Antibody variants against the toxin RelE

The target was the addiction module toxin RelE from Enterobacterales: MKLTWTEPAIADRLAIYEWLELKNPAAAAENDAKIADAAARLVHHPASGKTGRIAGTRERLISPSCLLVYEWAAQRVIVLAIVHTRRRWPPA

The starting binder was an antibody Fv: VH: EVQLVQSGAEVKKPGESLKISCKGSGYFFANVWIGWVRQMPGKGLEWMGIISPFYGDTRYSPSFQGQVTISADKSITTAYLQWSSLKASDTAMYYCARIEYVSHRIYWGQGTLVTVSS VL: DIVMTQTPLSSPVTLGQPASISCRSSQSLLDDFGDNVLSWLQQRPGQPPRLLIYDASRRFSGVPDRFSGSGAGTDFTLKISRVEAEDVGVYYCMQLLQNPYTFGGGTKVEIK

Co-folded model of the target and the binder:
Amino acid sequence: MKLTWTEPAIADRLAIYEWLELKNPAAAAENDAKIADAAARLVHHPASGKTGRIAGTRERLISPSCLLVYEWAAQRVIVLAIVHTRRRWPPA
Amino acid sequence: EVQLVQSGAEVKKPGESLKISCKGSGYFFANVWIGWVRQMPGKGLEWMGIISPFYGDTRYSPSFQGQVTISADKSITTAYLQWSSLKASDTAMYYCARIEYVSHRIYWGQGTLVTVSS
Amino acid sequence: DIVMTQTPLSSPVTLGQPASISCRSSQSLLDDFGDNVLSWLQQRPGQPPRLLIYDASRRFSGVPDRFSGSGAGTDFTLKISRVEAEDVGVYYCMQLLQNPYTFGGGTKVEIK
């Protein structure tokens, strides 16, 4: 099982890290470790996420404030986005 | 290095349709939204509405709801502002804004002047 | 809608002297993460808006340190410590707490 990160997903992860680092560098590092761990665990449990809002995707909560959006096919897990759930707008 | 390039100036007559564009560099990732702002000649800034290119969600300011259509094509990193029937009162400068909604950083396009006259 | 009120409408300033612009919102701009979601924009004559300050006090990349933002809740201030010729233009406050986003009426800074 192979884990791949899209460029948009890397950009999401960086944006969240930069925002949190302004507030608390230790919290930023802890949250980023949670994101990395959640993605790595999908290699062993690719079906664990629920059906995503976008067709063909799956979603897994990393924490109350972060959502991992991914695609799973054959021998690959592809991380498509990291969404900050409390700052998401325009509201649905 | 974040760049927004808007389509060129337009001269139109009342009743004509128009679609103007805002092309961004890089990708529209999930934490990026594109907004549109009107500035009438000699006046301040007015928020028109916003789109999430990643999800397709749109939100209009009440005074612009039903007056314009905001859309995006994330495959070419472009957002659009569209009128089905222009009015003389639509004469204004139109700006797009790229908003990183997690950080609240804002990047602005150069503007598109729209002139609507008989 | 959140109403943003700016004062003064016009601020003529002698070169090298300070300028101070006030922005008041009709409701608190404090979000659930402790950020005051208030931005300051500069629009030089004939140019698009430019971000100066975000989250009330955070200076954007490339913005000179003579620009500073302060305030919380409903009352916010932009200060220019020593006005330069290139600072001529209109300054807007903008809230990004909730849709629709809204702007202040603008403050024209000019050299007298």
């Amino acid at each position: 099982m192979k884990l791949t990160w899209t460029e948009p997903a890397i950009a999401d992860r960086l944006a969240i890290y930069e925002w949190l680092e302004l507030k608390n560098p230790a919290a930023a590092a802890e949250n980023d470790a949670k994101i990395a761990d959640a993605a790595a665990r999908l290699v062993h449990h690719p079906a664990s996420g629920k059906t995503g809002r976008i067709a063909g995707t799956r979603e897994r909560l990393i924490s109350p404030s972060c959502l991992l959006v991914y695609e799973w096919a054959a021998q690959r897990v592809i991380v498509l986005a990291i969404v900050h759930t409390r700052r998401r707008w325009p509201p649905a | 290095e974040v760049q927004l390039v808007q389509s060129g100036a337009e001269v139109k007559k009342p009743g004509e349709s128009l679609k103007i564009s805002c092309k961004g560099s890089g990708y529209f990732f999930a934490n990026v939204w594109i907004g549109w702002v009107r500035q009438m000649p000699g006046k301040g800034l007015e928020w028109m509405g916003i789109i999430s290119p990643f999800y397709g969600d749109t939100r209009y300011s009440p005074s612009f709801q039903g007056q314009v259509t905001i859309s995006a094509d994330k495959s070419i990193t472009t957002a659009y502002l569209q009128w089905s029937s222009l009015k003389a009162s639509d004469t204004a400068m139109y700006y797009c804004a790229r908003i990183e909604y997690v950080s609240h950083r804002i990047y602005w396009g150069q503007g598109t002047l729209v002139t609507v006259s008989s | 809608d959140i109403v943003m009120t700016q004062t003064p409408l016009s601020s003529p300033v002698t070169l090298g002297q300070p300028a101070s612009i006030s922005c008041r919102s009709s409701q608190s701009l404090l979000d659930d993460f402790g950020d005051n979601v208030l931005s300051w924009l500069q629009q030089r004559p004939g140019q698009p808006p430019r971000l100066l300050i975000y989250d009330a006090s955070r200076r954007f990349s490339g913005v000179p340190d003579r620009f500073s933002g302060s305030g919380a809740g409903t009352d916010f201030t932009l200060k220019i410590s020593r006005v330069e010729a290139e600072d001529v233009g209109v300054y807007y406050c903008m809230q990004l707490l909730q849709n629709p986003y809204t702007f202040g009426g603008g403050t024209k800074v000019e050299i007298k």

Binder residues carry H: or L: for the heavy or light chain, target residues have no prefix, and numbering is sequential along each chain. All structures and changes in binding were computed by a model, not measured.

The site included a helical face from Glu7 to Lys23, a loop bearing Arg53 and Ile54, and a strand leading into Arg86, Arg87, Arg88 and Trp89. The starting Fv served as the first lead, and each step was made from, and compared with, the current lead.

Step 1 combined H:D57Q and H:H104Y, and predicted binding was much weaker. In CDR-H2, H:Asp57 had formed salt bridges with Arg53 and Arg88, while H:His104 in CDR-H3 had hydrogen-bonded to Arg87. Neutral glutamine cannot replace a charge pair, a plausible cost, but the variant gave no reliable structure to inspect.

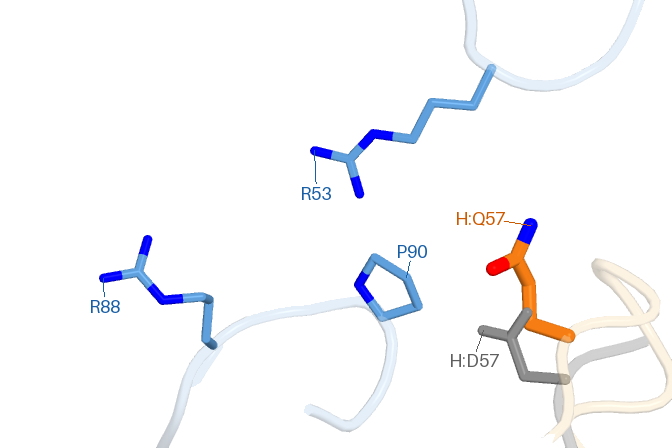
H:D57Q is shown with the old side chain in gray, the new in orange, and target residues Arg53, Arg88 and Pro90 in blue. Only one of the repeated predictions is pictured each time, with dashes for its possible hydrogen bonds; the text follows the consensus of the predictions, so the two can differ.

In step 2, H:Y27W and H:F54T weakened predicted binding. H:Tyr27 in CDR-H1 had packed against Glu7 and Pro8 and hydrogen-bonded to Glu7; tryptophan kept only the Pro8 contact. H:Phe54 had covered Ile54 and Ala81, whereas the smaller threonine scarcely reached Ile54. Either loss could have mattered.

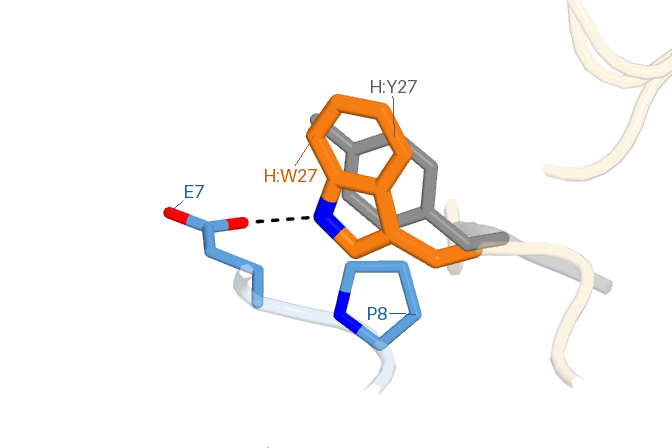
H:Y27W is shown beside Glu7 and Pro8.

Step 3 paired H:A30L with H:Y101L, giving far weaker predicted binding. H:Ala30 had grazed Asp12, Ala81 and Val83, and H:Tyr101 had rested against Arg87 and Arg88. The new complex could not be modelled with confidence, leaving the cause unclear.

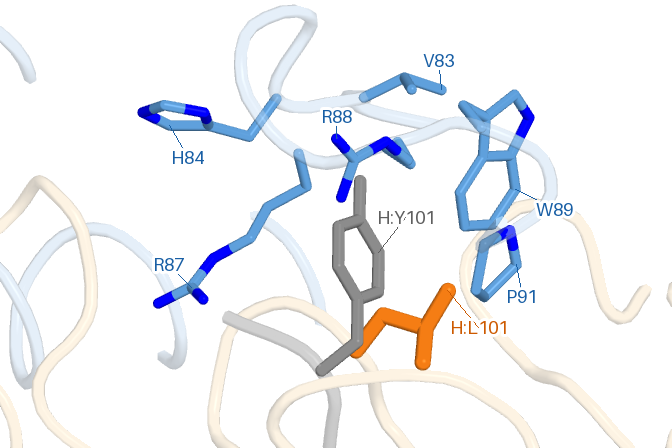
H:Y101L is shown near Arg87, Arg88 and Trp89.

With L:D32Y and L:D35I in step 4, predicted binding was again much weaker. In CDR-L1, L:Asp35 had formed salt bridges with Lys23 and Arg87, but isoleucine only brushed Arg86. L:Tyr32 exchanged the aspartate's marginal contact with Arg86 for packing against Ala15. The Fv also docked differently, so the effect was more than local.

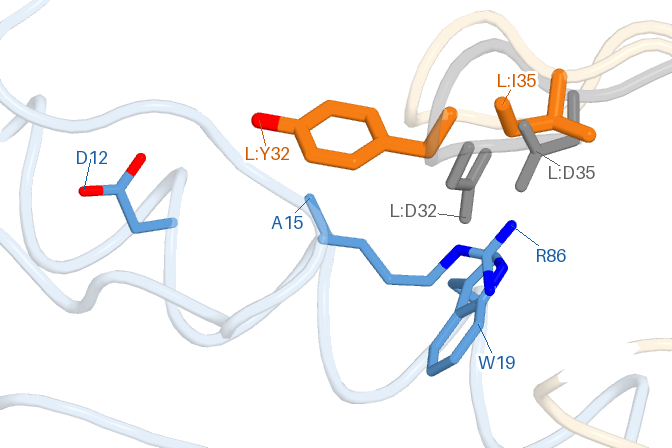
L:D35I and L:D32Y are shown with Ala15, Trp19 and Arg86, the old binder overlaid on the new pose.

Step 5, H:F29L with H:W33P, greatly weakened predicted binding. H:Phe29 had lain against Pro8 and Ala11. H:Trp33 had packed against Trp89 and Pro90 and hydrogen-bonded to the Trp89 backbone. No dependable pose emerged; proline, which restricts the backbone and lacks an amide hydrogen, may have distorted CDR-H1.

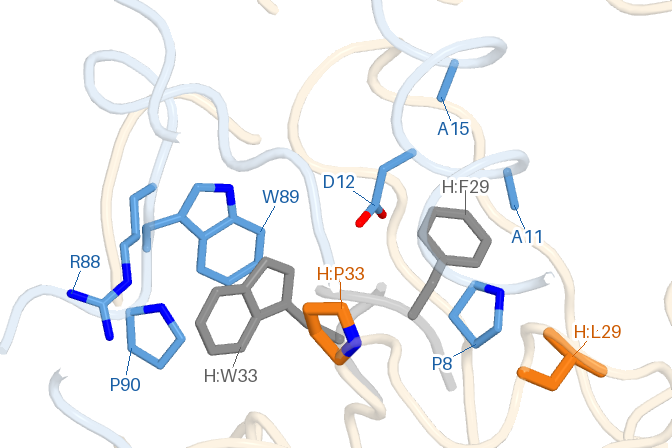
H:F29L and H:W33P are overlaid on the earlier pose beside Pro8, Ala11, Trp89 and Pro90.

H:Y27T and H:D57S followed in step 6, with far weaker predicted binding. Threonine lost the Glu7 hydrogen bond and hardly met Pro8. Serine gave up the salt bridges to Arg53 and Arg88 for faint contact with Trp89 and Pro90. Neither small, neutral residue appeared able to replace what was removed.

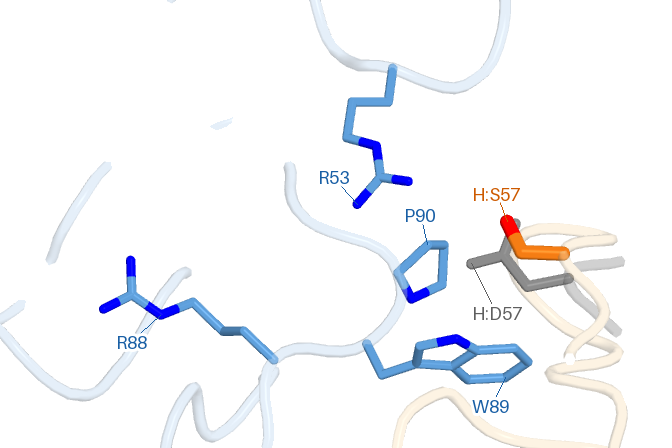
H:D57S is shown with Arg53, Arg88, Trp89 and Pro90.

Step 7 introduced H:W33F and H:Y101G, and predicted binding was stronger. Phenylalanine lost the indole's hydrogen bond to Trp89 but packed against Arg87 and Trp89. Glycine removed the tyrosine's packing against Arg87 and Arg88. Elsewhere, H:Asn31 gained contact with Arg87, and H:Ser52 and H:Asp57 with Trp89. Trimming bulk may have let this target segment settle among the antibody loops, although the two contributions could not be separated. Both mutations entered the current lead.

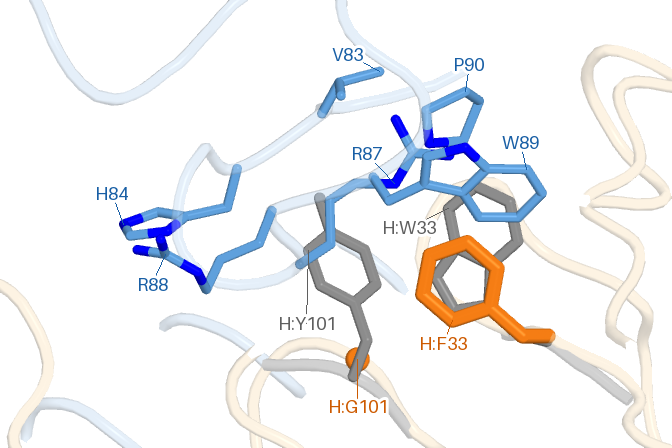
H:W33F and H:Y101G are shown with Arg87, Arg88, Trp89 and Pro90.

In step 8, H:Y55Q and H:V102W made predicted binding much weaker. H:Tyr55 had spanned Arg53, Ile54, Val83, Arg87 and Pro90, whereas glutamine engaged only Arg53. Tryptophan kept the valine's packing against Ile16, Trp19 and His84 and reached further along the strand, but the backbone hydrogen bond to Arg86 disappeared. The pose shifted and CDR-H1 lost contacts with the helix, suggesting that local gains came at a wider cost.

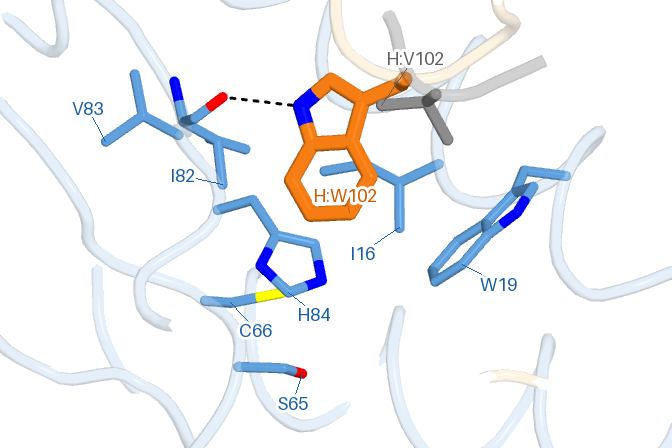
H:V102W is shown among Ile16, Trp19, Ile82 and His84.

Step 9 combined H:F29S with L:L97I and strengthened predicted binding. H:Phe29 had packed along Pro8, Ala11, Asp12 and Ala15; serine retained Pro8 and hydrogen-bonded to Asp12. In CDR-L3, isoleucine preserved the leucine's packing and backbone hydrogen bond with Arg88. A small hydroxyl group may suit the acidic Asp12 better than a ring does, though neither mutation was tested alone, and H:Ala30 and H:Asn31 lost some contact. This variant became the current lead.

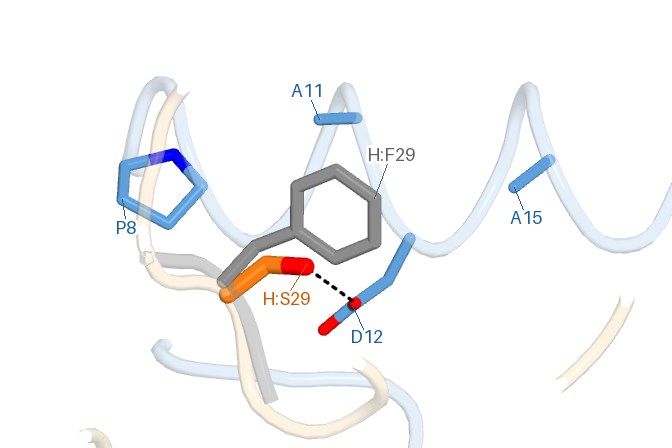
H:F29S is shown beside Pro8, Ala11, Asp12 and Ala15.

After H:G101S and L:D35Q in step 10, predicted binding was far weaker. H:Gly101 had shared a backbone-to-backbone hydrogen bond with Arg87, which serine replaced with one from its side chain. Glutamine lost the aspartate's salt bridges, now to Lys23 and Arg86. H:Ala30 and H:Phe33 also parted from Arg87, suggesting a disturbed fit around that residue.

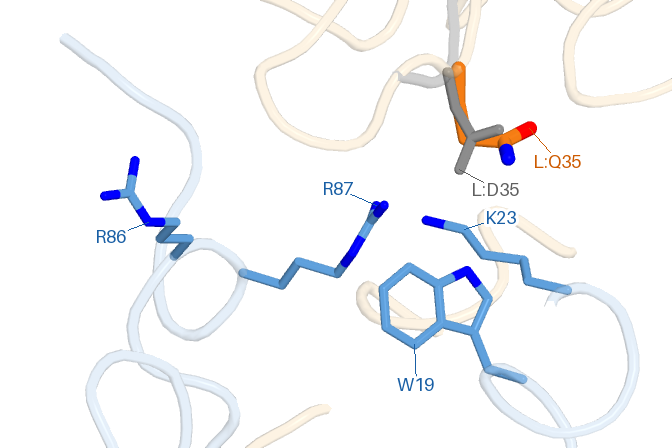
L:D35Q is shown with Trp19, Lys23, Arg86 and Arg87.

Step 11, H:S29T with L:D35A, left predicted binding about the same, and the lead was retained. Threonine reproduced the serine's contacts with Pro8 and Asp12. Alanine abandoned the salt bridges to Lys23 and Arg86, so these appeared dispensable, perhaps because water competes for such charges. That cast suspicion on H:G101S in the previous step, without isolating it.

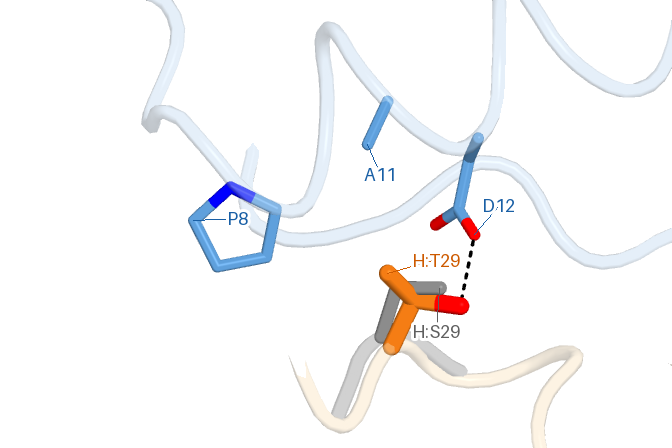
H:S29T is shown beside Pro8, Ala11 and Asp12.

In step 12, H:H104A and L:N99D made little difference to predicted binding and were not kept. Alanine lost the histidine's hydrogen bond and packing with Arg86. L:Asn99 had only skimmed Arg88 and Trp89, and aspartate made no lasting contact. The bond from H:Gly101 to Arg87 also vanished, so none of these interactions seemed essential.

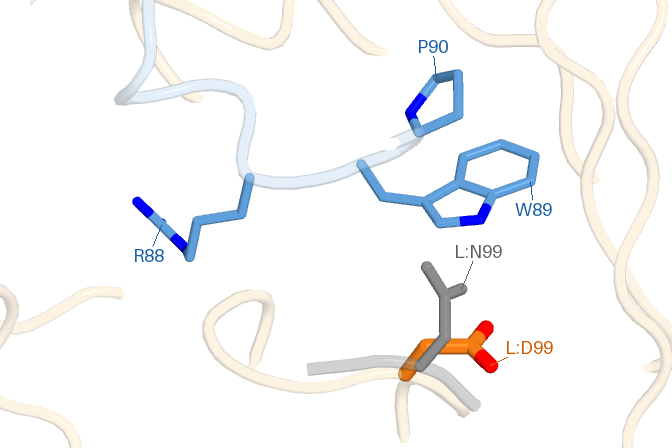
L:N99D is shown near Arg88, Trp89 and Pro90.

H:N31T and H:S52R, in step 13, gave much weaker predicted binding. H:Asn31 had hydrogen-bonded to Asp12 and to the backbone of Ile82 and His84, linking helix and strand; threonine held only Asp12. Arginine kept the serine's contact with Trp89 but brought positive charge close to Arg53. Lost strand bonds and charge repulsion were both plausible causes.

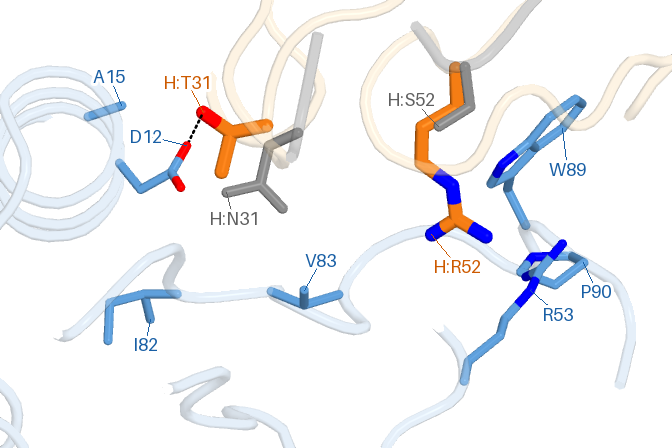
H:N31T and H:S52R are shown with Asp12, Arg53, Ile82 and Trp89.

Step 14 paired H:N31Y with L:R58I, and predicted binding weakened sharply. Tyrosine packed broadly and bonded to the strand backbone, but lacked the asparagine's hydrogen bond to Asp12. Other heavy-chain contacts with Arg87 and Trp89 were lost, perhaps displaced by the larger ring. In CDR-L2, isoleucine also gave up the arginine's packing against Leu22.

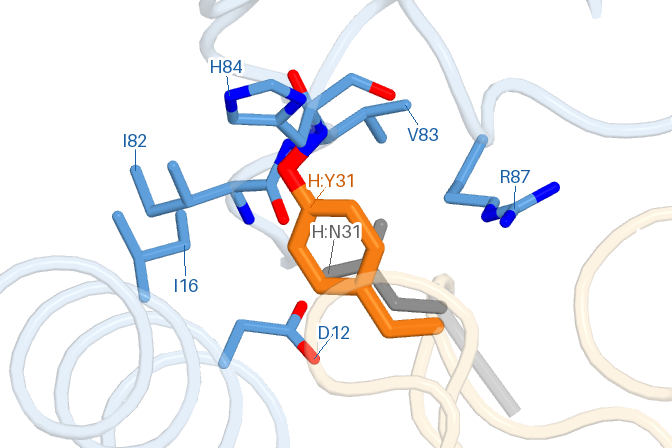
H:N31Y is shown among Asp12, Ile16, Ile82, Val83 and His84.

With L:F33Y and L:N99D in step 15, predicted binding was essentially unchanged, and the lead stood. Tyrosine kept the phenylalanine's packing against Trp19, His84 and Arg86, lost Ser65, and added hydrogen bonds to Thr85 and, through its backbone, Lys23. L:Asp99 again found no steady partner. Losses elsewhere, at Arg86, Arg87 and Trp89, may have offset the gains.

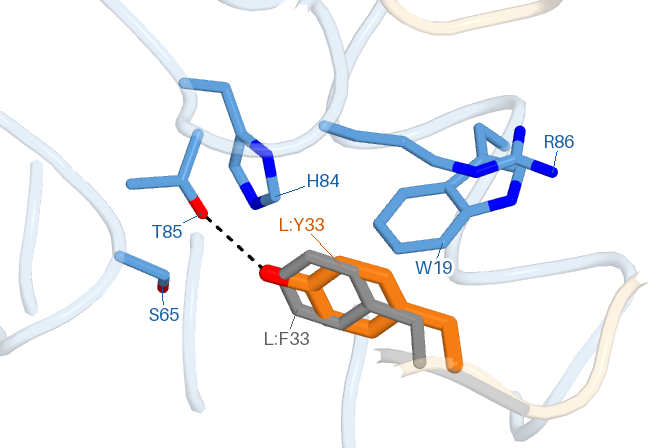
L:F33Y is shown with Trp19, His84, Thr85 and Arg86.

Step 16 introduced H:A30D and H:S103Q, for which predicted binding was far weaker. Aspartate kept the alanine's backbone hydrogen bond to Arg87 and added a salt bridge, but lay near the like-charged Asp12. Glutamine packed against Ala15, whereas serine had grazed Arg86. Meanwhile, H:Asn31 lost its bonds to Asp12, Ile82 and His84, possibly because repulsion had moved the loop.

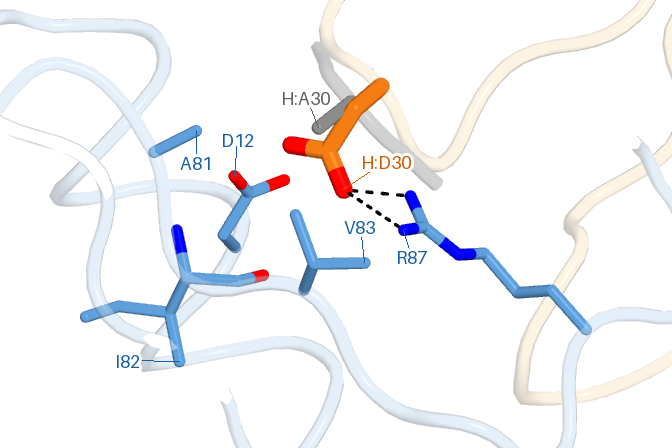
H:A30D is shown near Asp12, Ile82, Val83 and Arg87.

In step 17, H:N31D and H:V102D greatly weakened predicted binding. No trustworthy structure resulted, but the old contacts suggested reasons. Aspartate lacks the amide donor of H:Asn31 and would face Asp12, while replacing H:Val102 would press a charge against the hydrophobic Ile16 and Trp19.

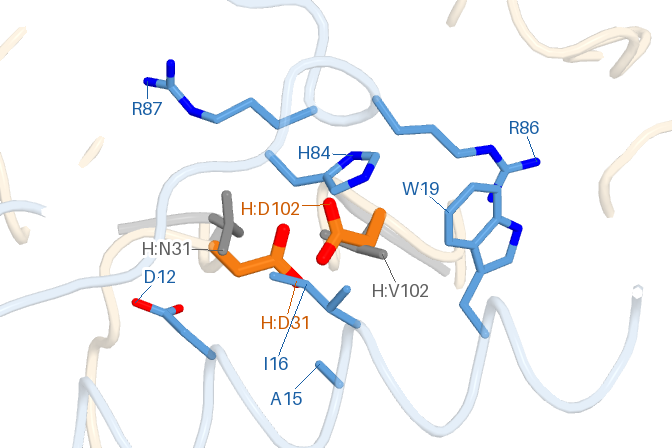
H:V102D and H:N31D are overlaid on the earlier pose beside Asp12, Ile16, Trp19 and His84.

Step 18, L:D32G with L:D35F, produced much weaker predicted binding and no well-defined pose. L:Asp32 had made no stable target contact, and the salt bridges of L:Asp35 had seemed expendable in step 11, so lost contacts explained little. Added flexibility or bulk may have altered CDR-L1.

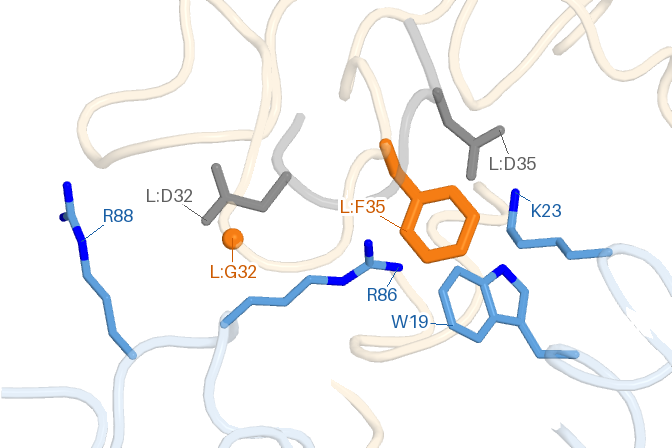
L:D35F and L:D32G are shown with Trp19, Lys23, Arg86 and Arg88.

The best design overall was the lead from step 9, carrying H:F29S, H:W33F, H:Y101G and L:L97I. Its interface was confidently modelled, and its predicted binding was far stronger than that of the start.

Its sequence was: VH: EVQLVQSGAEVKKPGESLKISCKGSGYFSANVFIGWVRQMPGKGLEWMGIISPFYGDTRYSPSFQGQVTISADKSITTAYLQWSSLKASDTAMYYCARIEGVSHRIYWGQGTLVTVSS VL: DIVMTQTPLSSPVTLGQPASISCRSSQSLLDDFGDNVLSWLQQRPGQPPRLLIYDASRRFSGVPDRFSGSGAGTDFTLKISRVEAEDVGVYYCMQLIQNPYTFGGGTKVEIK

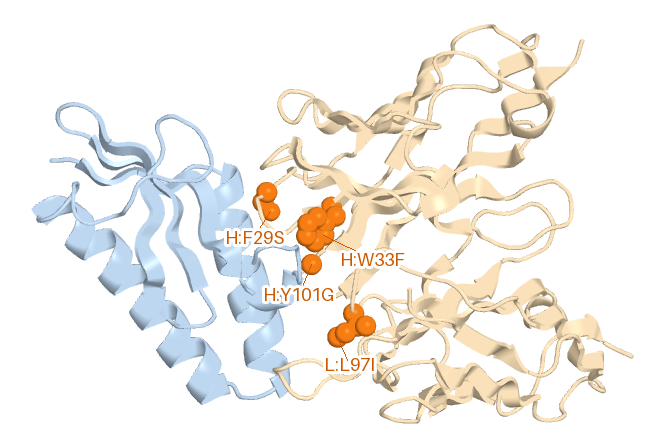
The final complex is shown with the target in pale blue, the binder in pale orange, and side chains that differ from the start as orange spheres.

Along the RelE helix and strand, the predictions favored H:Tyr27 at Glu7 and Pro8, serine or threonine at H:29 beside Asp12, and H:Asn31 linking Asp12 to the strand backbone. They favored hydrophobic cover for Trp19 from H:Val102 and an aromatic ring at L:33, and for Ile54 from H:Phe54 and H:Tyr55, with the acidic H:Asp57 at Arg53. Around Arg87 to Trp89, they preferred the less bulky pair H:Phe33 and H:Gly101, with L:Ile97 against Arg88.

Because mutations came in pairs, the cautions remained inferences. The predictions disfavored acidic residues near Asp12 or the Ile16 and Trp19 patch, positive charge near Arg53, proline at H:33, large rings at H:31 and H:102, and bulky hydrophobic groups at L:35. Alanine was tolerated at L:35 and H:104, suggesting that a good fit across the loops counted for more than pairing every target charge.